# Mutating a nanobody against a copper(I)-binding protein

The target is a copper(I)-binding protein from Betaproteobacteria.

Target sequence: MKKNHFLTAIALALAASASTVHAHDDAYLDTQKAPHGGQLRMAGLYHLELVLDKSSPVIADKSVLVYVTDHAGQKISTANATGSATILAAKAKATVALVPDGDNRLKGVGRFASTPDMKVVITLTAKGQPPETARFTPLATMQDEHMDHSKH

Starting nanobody, numbered sequentially along the chain: QVQLQESGGGLVQPGGSLRLSCAASGFTFDSYYMSWVRQAPGEGREWVSRINTDGLPLYYADSVKGRFTIARDNVKNTLYLLMDSLKSDDTAVYYCAREAYDPLYGLTTDYWGQGTQVTVSS

Computed backbone of the complex, before any changes:
């Protein structure tokens, strides 16, 4: 009985040499200058910038603005888009419809508090597309703007 | 009480121009999106254009793009529609409409004016 020779399988090592910078992760987006002074987040293939009033810690009627761009930062028209904001702040939940507001902007008005721990979930639905979602912590960076050196 | 009063309609030849005005009172005008809506004889209502609170146009019907301009003056509480290159198909009653925002439903039209007649004929 003759034993077969082992065929040496040459494994092609595919070197994955491309460092894909995930422009999508929240830490990276927080290093970018937001055009409207808001917070940038990914929602599918979109960049969303959330702008809202950060100064009022009590529940009041306030605007919510969302600006829509692609990954290259090019404006995407919101004429055929809708959205919603779910705002969790001060142990309360607000749901706010976002409507086209011209150019690449959506706008809503809702009753909410702007607290340091607030969370906002934006759902964007462009016509004929599945919904895309992003999560925001718009006041998470307020610590850096409040320069009280008593904390060590 | 909410009031919307349109003016500036009339008879015009094809290719002519008109400027419609809508005087608003009884509410905080700069807090509302506004629209122009038209109704031709025997037709349903057609949204012609919409404008946001800050004066940015949001929408034009395909039939009027490049010919009509929506504008507002939040100091004078007045909505405008500048109509250029008028065609016979633009013959309609033109209504000023207030768009109310609701956090659950988005925009809904809650008040119309009485309308102003625009007639385009040779």
């Amino acid at each position: 009985m003759k034993k077969n020779h082992f065929l040496t399988a040459i494994a092609l090592a595919l070197a994955a040499s491309a460092s894909t910078v995930h422009a999508h992760d929240d830490a990276y987006l927080d290093t970018q200058k937001a055009p409207h002074g808001g917070q940038l987040r990914m929602a599918g293939l979109y960049h969303l910038e959330l702008v809202l009033d950060k100064s009022s810690p009590v529940i009041a009627d306030k605007s919510v603005l969302v600006y829509v761009t692609d990954h290259a930062g090019q404006k995407i028209s919101t004429a055929n888009a809708t959205g919603s904001a779910t705002i969790l702040a001060a142990k309360a939940k607000a749901t706010v419809a976002l409507v086209p507001d011209g150019d690449n902007r959506l706008k809503g008005v809702g009753r909410f508090a702007s607290t340091p721990d607030m969370k906002v979930v934006i759902t964007l639905t462009a016509k004929g597309q599945p919904p895309e979602t992003a999560r925001f912590t718009p006041l998470a960076t307020m610590q850096d703007e409040h320069m009280d050196h008593s904390k060590h | 009480q909410v009031q919307l009063q349109e003016s500036g309609g009339g008879l015009v030849q094809p290719g002519g121009s008109l400027r419609l005005s809508c005087a608003a009172s009884g509410f905080t005008f700069d807090s509302y999106y506004m629209s122009w809506v038209r109704q031709a004889p025997g037709e349903g209502r057609e949204w012609v254009s919409r404008i946001n609170t800050d004066g940015l146009p949001l929408y034009y019907a395909d039939s009027v793009k490049g010919r009509f301009t929506i504008a507002r003056d939040n100091v004078k509480n007045t909505l405008y529609l500048l109509m250029d290159s008028l065609k016979s198909d633009d013959t309609a009653v033109y209504y000023c409409a207030r768009e109310a925002y609701d956090p659950l439903y988005g925009l809904t039209t809650d008040y119309w004016g009485q309308g102003t007649q625009v007639t385009v004929s040779s």

Every structure and effect described here is computed rather than measured.

## 1. Y105→R

Problem: What does Y105→R do in the binder's CDR3 loop?

Solution: The mutant is a better predicted binder and becomes the parent sequence. Neither side chain contacts the target consistently, so contacts leave the gain unexplained.

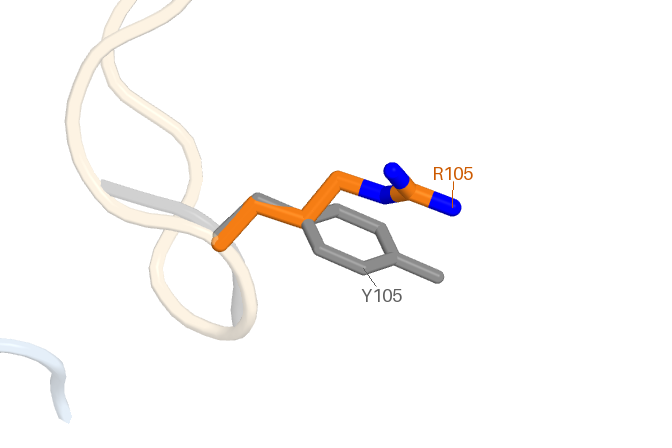
Y105→R, old side chain gray and new orange, with no target residue (blue in other close-ups) near enough to draw. In every panel, a dashed line is a polar contact in that particular model; only those that persist from model to model count as bonds in the text.

## 2. Y101→N

Problem: How does Y101→N, also in CDR3, fare?

Solution: It gives a far poorer predicted binder. Y101 lies against target A97, V99, G108 and V109, hydrogen-bonding to the backbone of A97 and V109. The mutant cannot be placed reliably, perhaps because a small amide covers this nonpolar patch poorly.

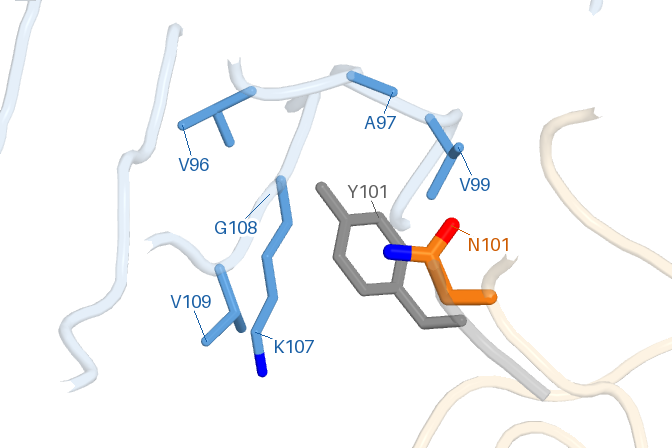
Y101→N overlaid on the parent pose, near target A97, V99 and V109.

## 3. Y33→R + N52→H

Problem: What follows from Y33→R + N52→H, in CDR1 and CDR2?

Solution: A much poorer predicted binder results, with no dependable pose. Both original residues hydrogen-bond to target D101. Arginine complements its charge, but bond geometry may matter more; neither mutation is tested alone.

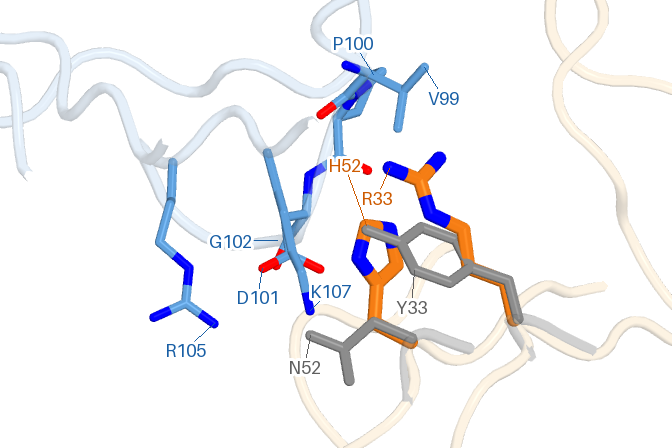
Y33→R + N52→H overlaid on the parent pose, near target D101.

## 4. T53→R

Problem: What is the effect of T53→R in CDR2?

Solution: This is a far poorer predicted binder, and its placement is uncertain. T53 has no consistent target contact to lose. Arginine might disturb the loop or repel nearby target K107.

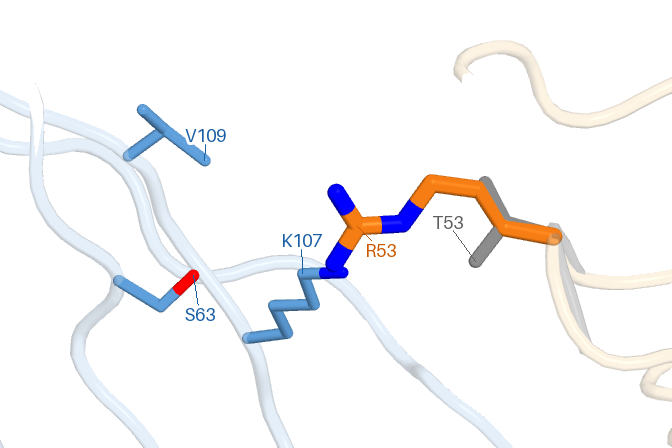
T53→R overlaid on the parent pose, near target S63, K107 and V109.

## 5. T53→P + L58→Q

Problem: How does the CDR2 pair T53→P + L58→Q compare?

Solution: It makes a much poorer predicted binder, without a settled pose. Binder L58 rests against target D101, while T53 lacks a regular partner. Proline could distort the loop, or glutamine could weaken the packing.

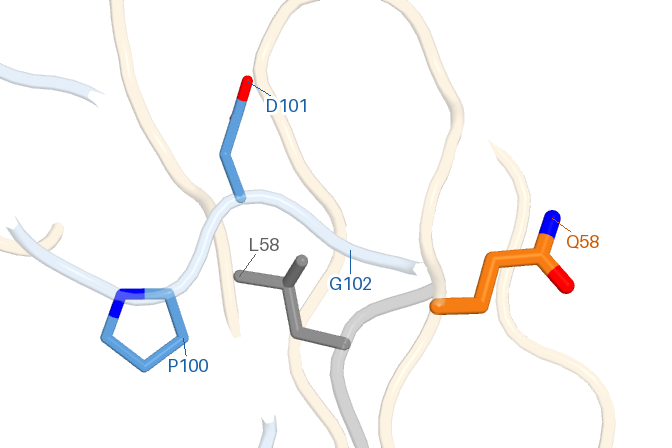
L58→Q overlaid on the parent pose, near target P100, D101 and G102.

## 6. Y101→W

Problem: What happens when Y101→W enlarges the CDR3 ring?

Solution: The result is a better predicted binder, carried forward as the parent sequence. Tryptophan gives up tyrosine's backbone hydrogen bonds and its packing with target A97, but keeps V99, G108 and V109 and adds K107. Covering these strands seems to matter more than those bonds.

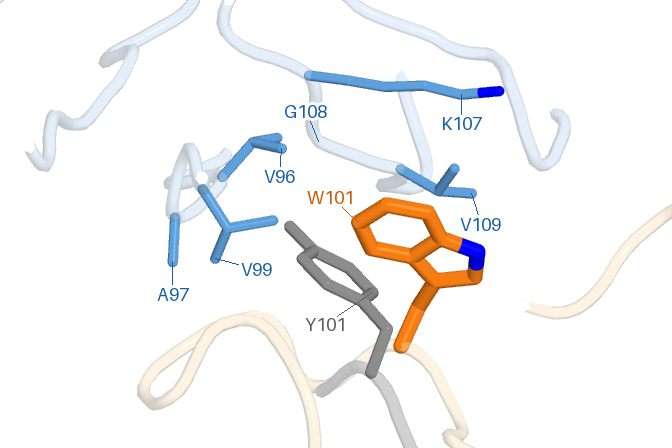
Y101→W beside target V99, K107, G108 and V109.

## 7. Y33→H + R105→V

Problem: Where does Y33→H + R105→V leave the binder?

Solution: It becomes a far poorer predicted binder that cannot be positioned confidently. Y33 meets target V99 and D101, hydrogen-bonding to the latter; binder R105 only grazes A97 and V99. Histidine may be too short for that bond, though valine could contribute.

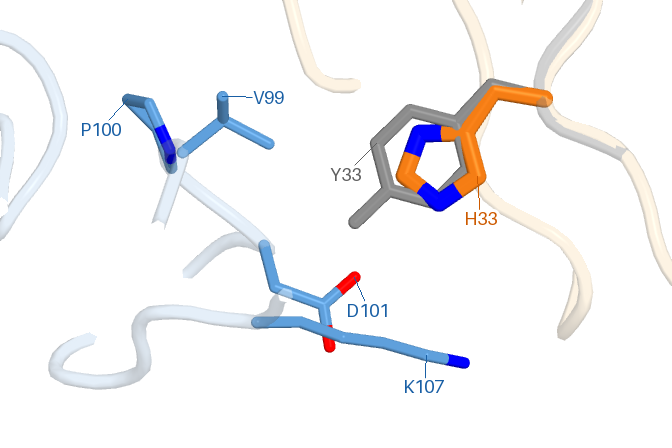
Y33→H overlaid on the parent pose, near target V99 and D101.

## 8. P103→G + R105→L

Problem: What comes of P103→G + R105→L in CDR3?

Solution: The pair yields a much poorer predicted binder. Contacts explain little: G103 keeps proline's backbone hydrogen bond with target A97, and L105 still brushes A97, losing only a faint V99 contact. Glycine may make the loop too flexible, but its effect is not isolated.

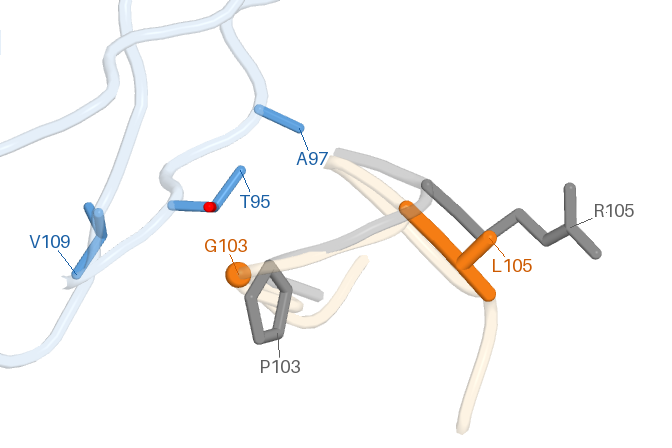
P103→G + R105→L beside target T95, A97 and V109.

## 9. S31→D

Problem: What does S31→D do by adding a negative charge to CDR1?

Solution: The mutant is a comparable predicted binder, and the parent sequence stays. Neither residue steadily engages the target, which plausibly explains the tolerance.

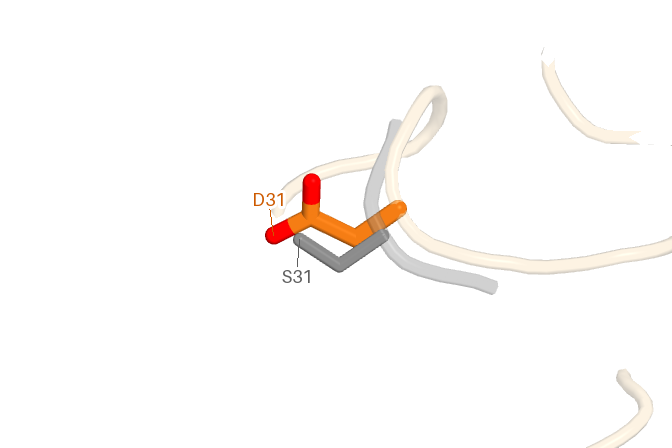
S31→D, with no target residue near enough to draw.

## 10. L107→Y

Problem: How does L107→Y in CDR3 fare?

Solution: It produces a far poorer predicted binder with an unresolved pose. Binder L107 makes a hydrophobic contact with target V99, where tyrosine may be too bulky.

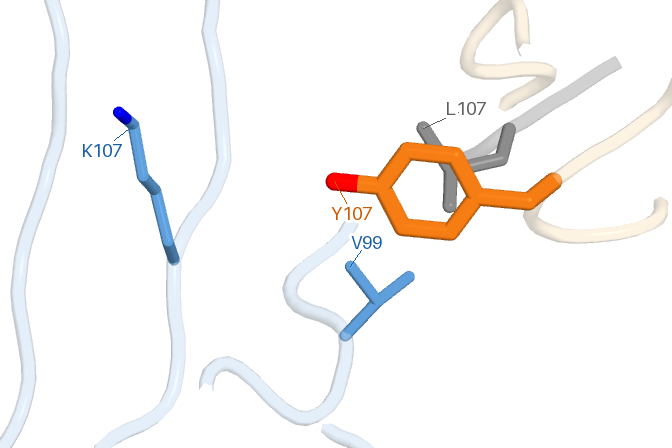
L107→Y overlaid on the parent pose, near target V99 and K107.

## 11. L107→H

Problem: What about a smaller ring, with L107→H?

Solution: This too is a much poorer predicted binder, again without reliable placement. Both rings are flatter and more polar than leucine, suggesting that target V99 suits an aliphatic partner here.

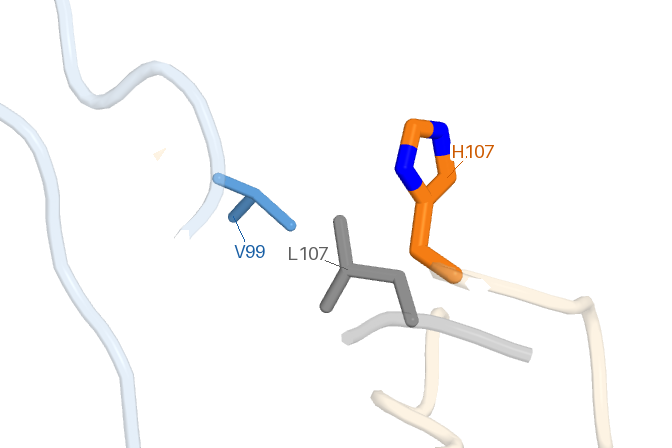
L107→H overlaid on the parent pose, near target V99.

## 12. T53→Q + R105→M

Problem: How does the binder respond to T53→Q + R105→M?

Solution: A far poorer predicted binder emerges, its pose in doubt. In the current parent sequence, T53 skims target K107, and binder R105 skims A97 and V99. Such light contacts hardly explain the loss.

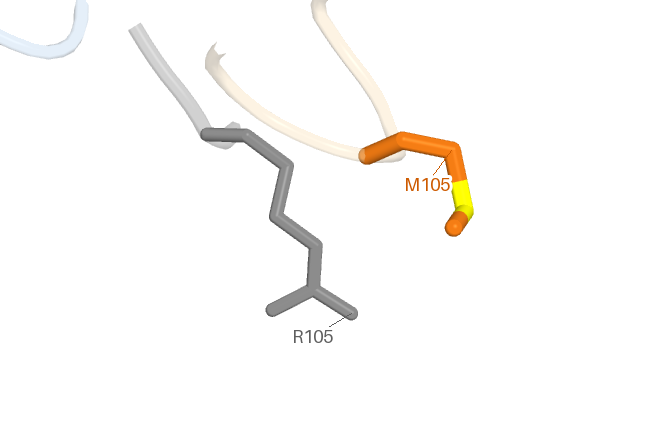
R105→M overlaid on the parent pose, with no target residue near enough to draw.

## 13. Y33→A + G106→W

Problem: What if Y33→A + G106→W removes an aromatic from CDR1 and adds one to CDR3?

Solution: The mutant is a much poorer predicted binder and finds no convincing pose. Alanine cannot reproduce Y33's hydrogen bond to target D101. Tryptophan may also crowd target A97 and V99, which G106 just reaches.

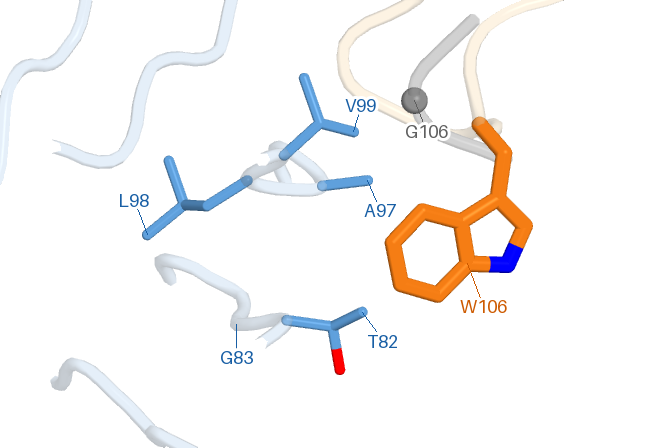
G106→W overlaid on the parent pose, near target A97, L98 and V99.

## 14. L58→K

Problem: What does a positive charge from L58→K do in CDR2?

Solution: Lysine makes a far poorer predicted binder, of uncertain placement. L58 sits against target D101, so leucine's shape apparently offers more than a possible salt bridge.

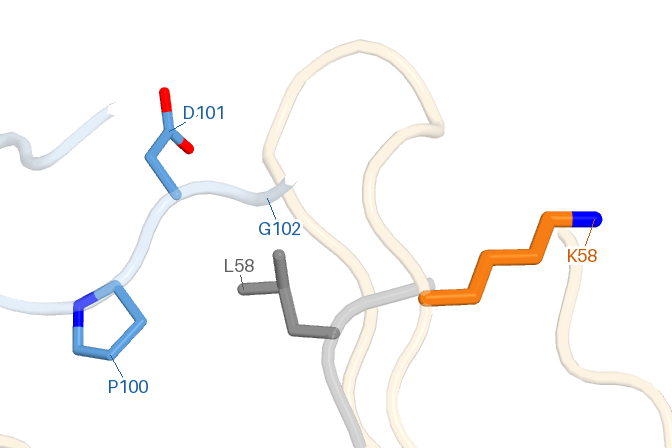
L58→K overlaid on the parent pose, near target P100, D101 and G102.

## 15. W101→F + L104→I

Problem: How does W101→F + L104→I in CDR3 compare?

Solution: It is a better predicted binder, and both mutations enter the parent sequence. F101 retains packing with target K107, G108 and V109 but loses V99; I104, like leucine, only grazes A97. The smaller ring may fit more neatly, but either mutation could be responsible.

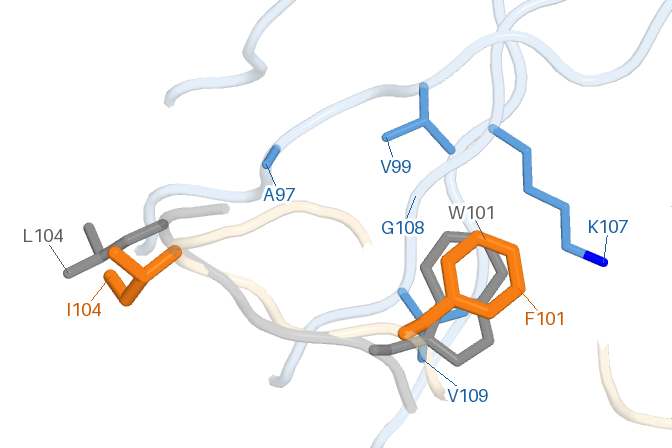
W101→F + L104→I beside target A97, K107, G108 and V109.

## 16. Y33→H + P103→Y

Problem: What follows from Y33→H + P103→Y in the binder?

Solution: Together they give a far poorer predicted binder with no trustworthy pose. Y33 now hydrogen-bonds to target D101 and the P100 backbone, while P103 pairs with the A97 backbone. Either attachment could be disrupted.

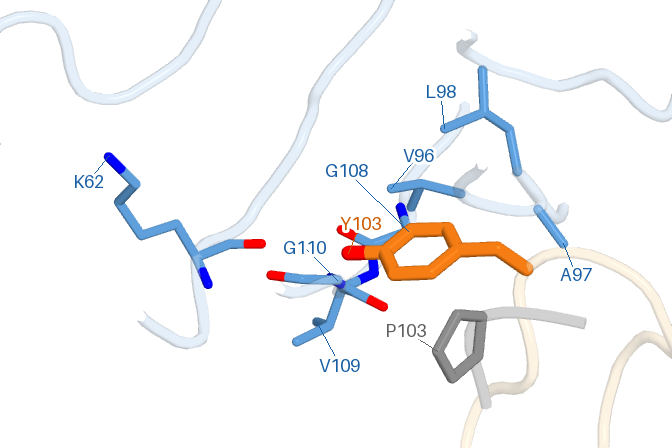
P103→Y overlaid on the parent pose, near target V96, A97 and V109.

## 17. F101→I

Problem: What happens when F101→I puts a branched side chain in CDR3?

Solution: The mutant is a much poorer predicted binder. Isoleucine keeps target K107 and G108 but trades V109 for V99. Hydrophobicity alone seems insufficient, as all three aromatics reach V109.

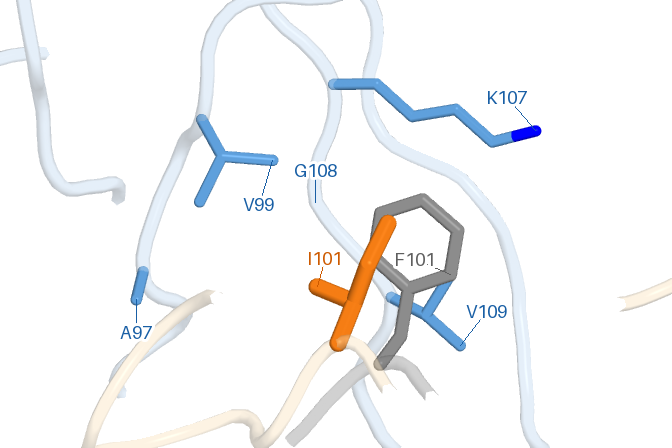
F101→I beside target V99, K107, G108 and V109.

## 18. Y33→N

Problem: How does Y33→N fare in CDR1?

Solution: It leaves a far poorer predicted binder whose pose is unclear. Asparagine can form hydrogen bonds, but probably lacks tyrosine's reach toward target P100 and D101.

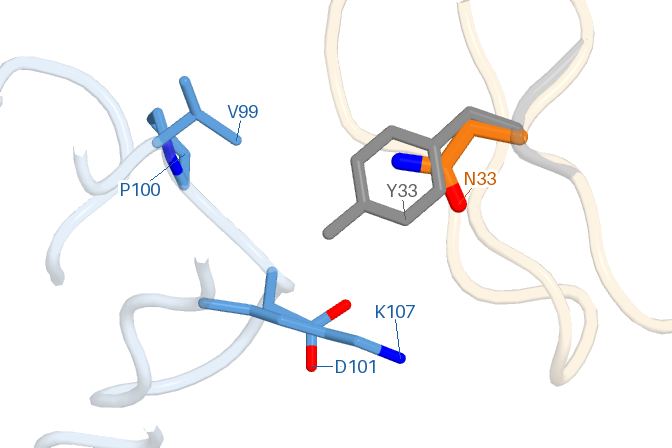
Y33→N overlaid on the parent pose, near target P100 and D101.

## What this target wants

The best design carries Y101→F + L104→I + Y105→R. It is a far better predicted binder than the start, with a confidently modelled interface.

Final sequence: QVQLQESGGGLVQPGGSLRLSCAASGFTFDSYYMSWVRQAPGEGREWVSRINTDGLPLYYADSVKGRFTIARDNVKNTLYLLMDSLKSDDTAVYYCAREAFDPIRGLTTDYWGQGTQVTVSS

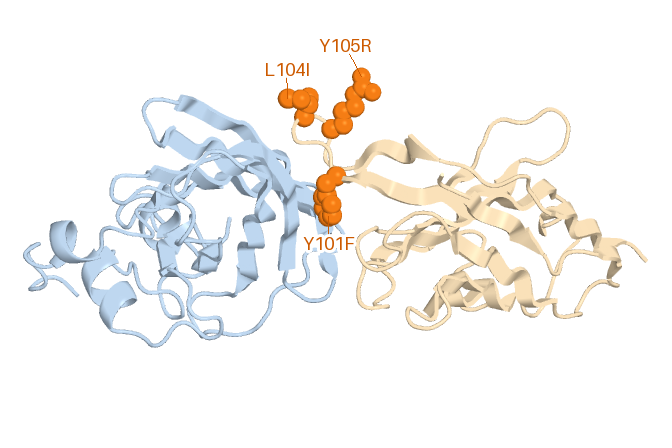
The final complex, target pale blue and binder pale orange, with side chains that differ from the start as orange spheres.

In CDR3, the predictions favor an aromatic at binder position 101 against target K107, G108 and V109; a hydroxyl appears unnecessary. They also favor keeping P103, backbone-bonded to target A97, and aliphatic L107 against V99. Arginine outranks tyrosine at binder position 105 for unclear reasons.

Around target D101, they favor Y33's long hydrogen-bonding side chain and L58's nonpolar packing. Binder N52 also bonds to D101, L56 rests on target G102, and D54 forms a salt bridge with target R105, though none of these three is tested individually.

The predictions argue against shortening binder Y33, losing the ring at 101, putting polar rings at 107, or adding positive charge at 53 or 58.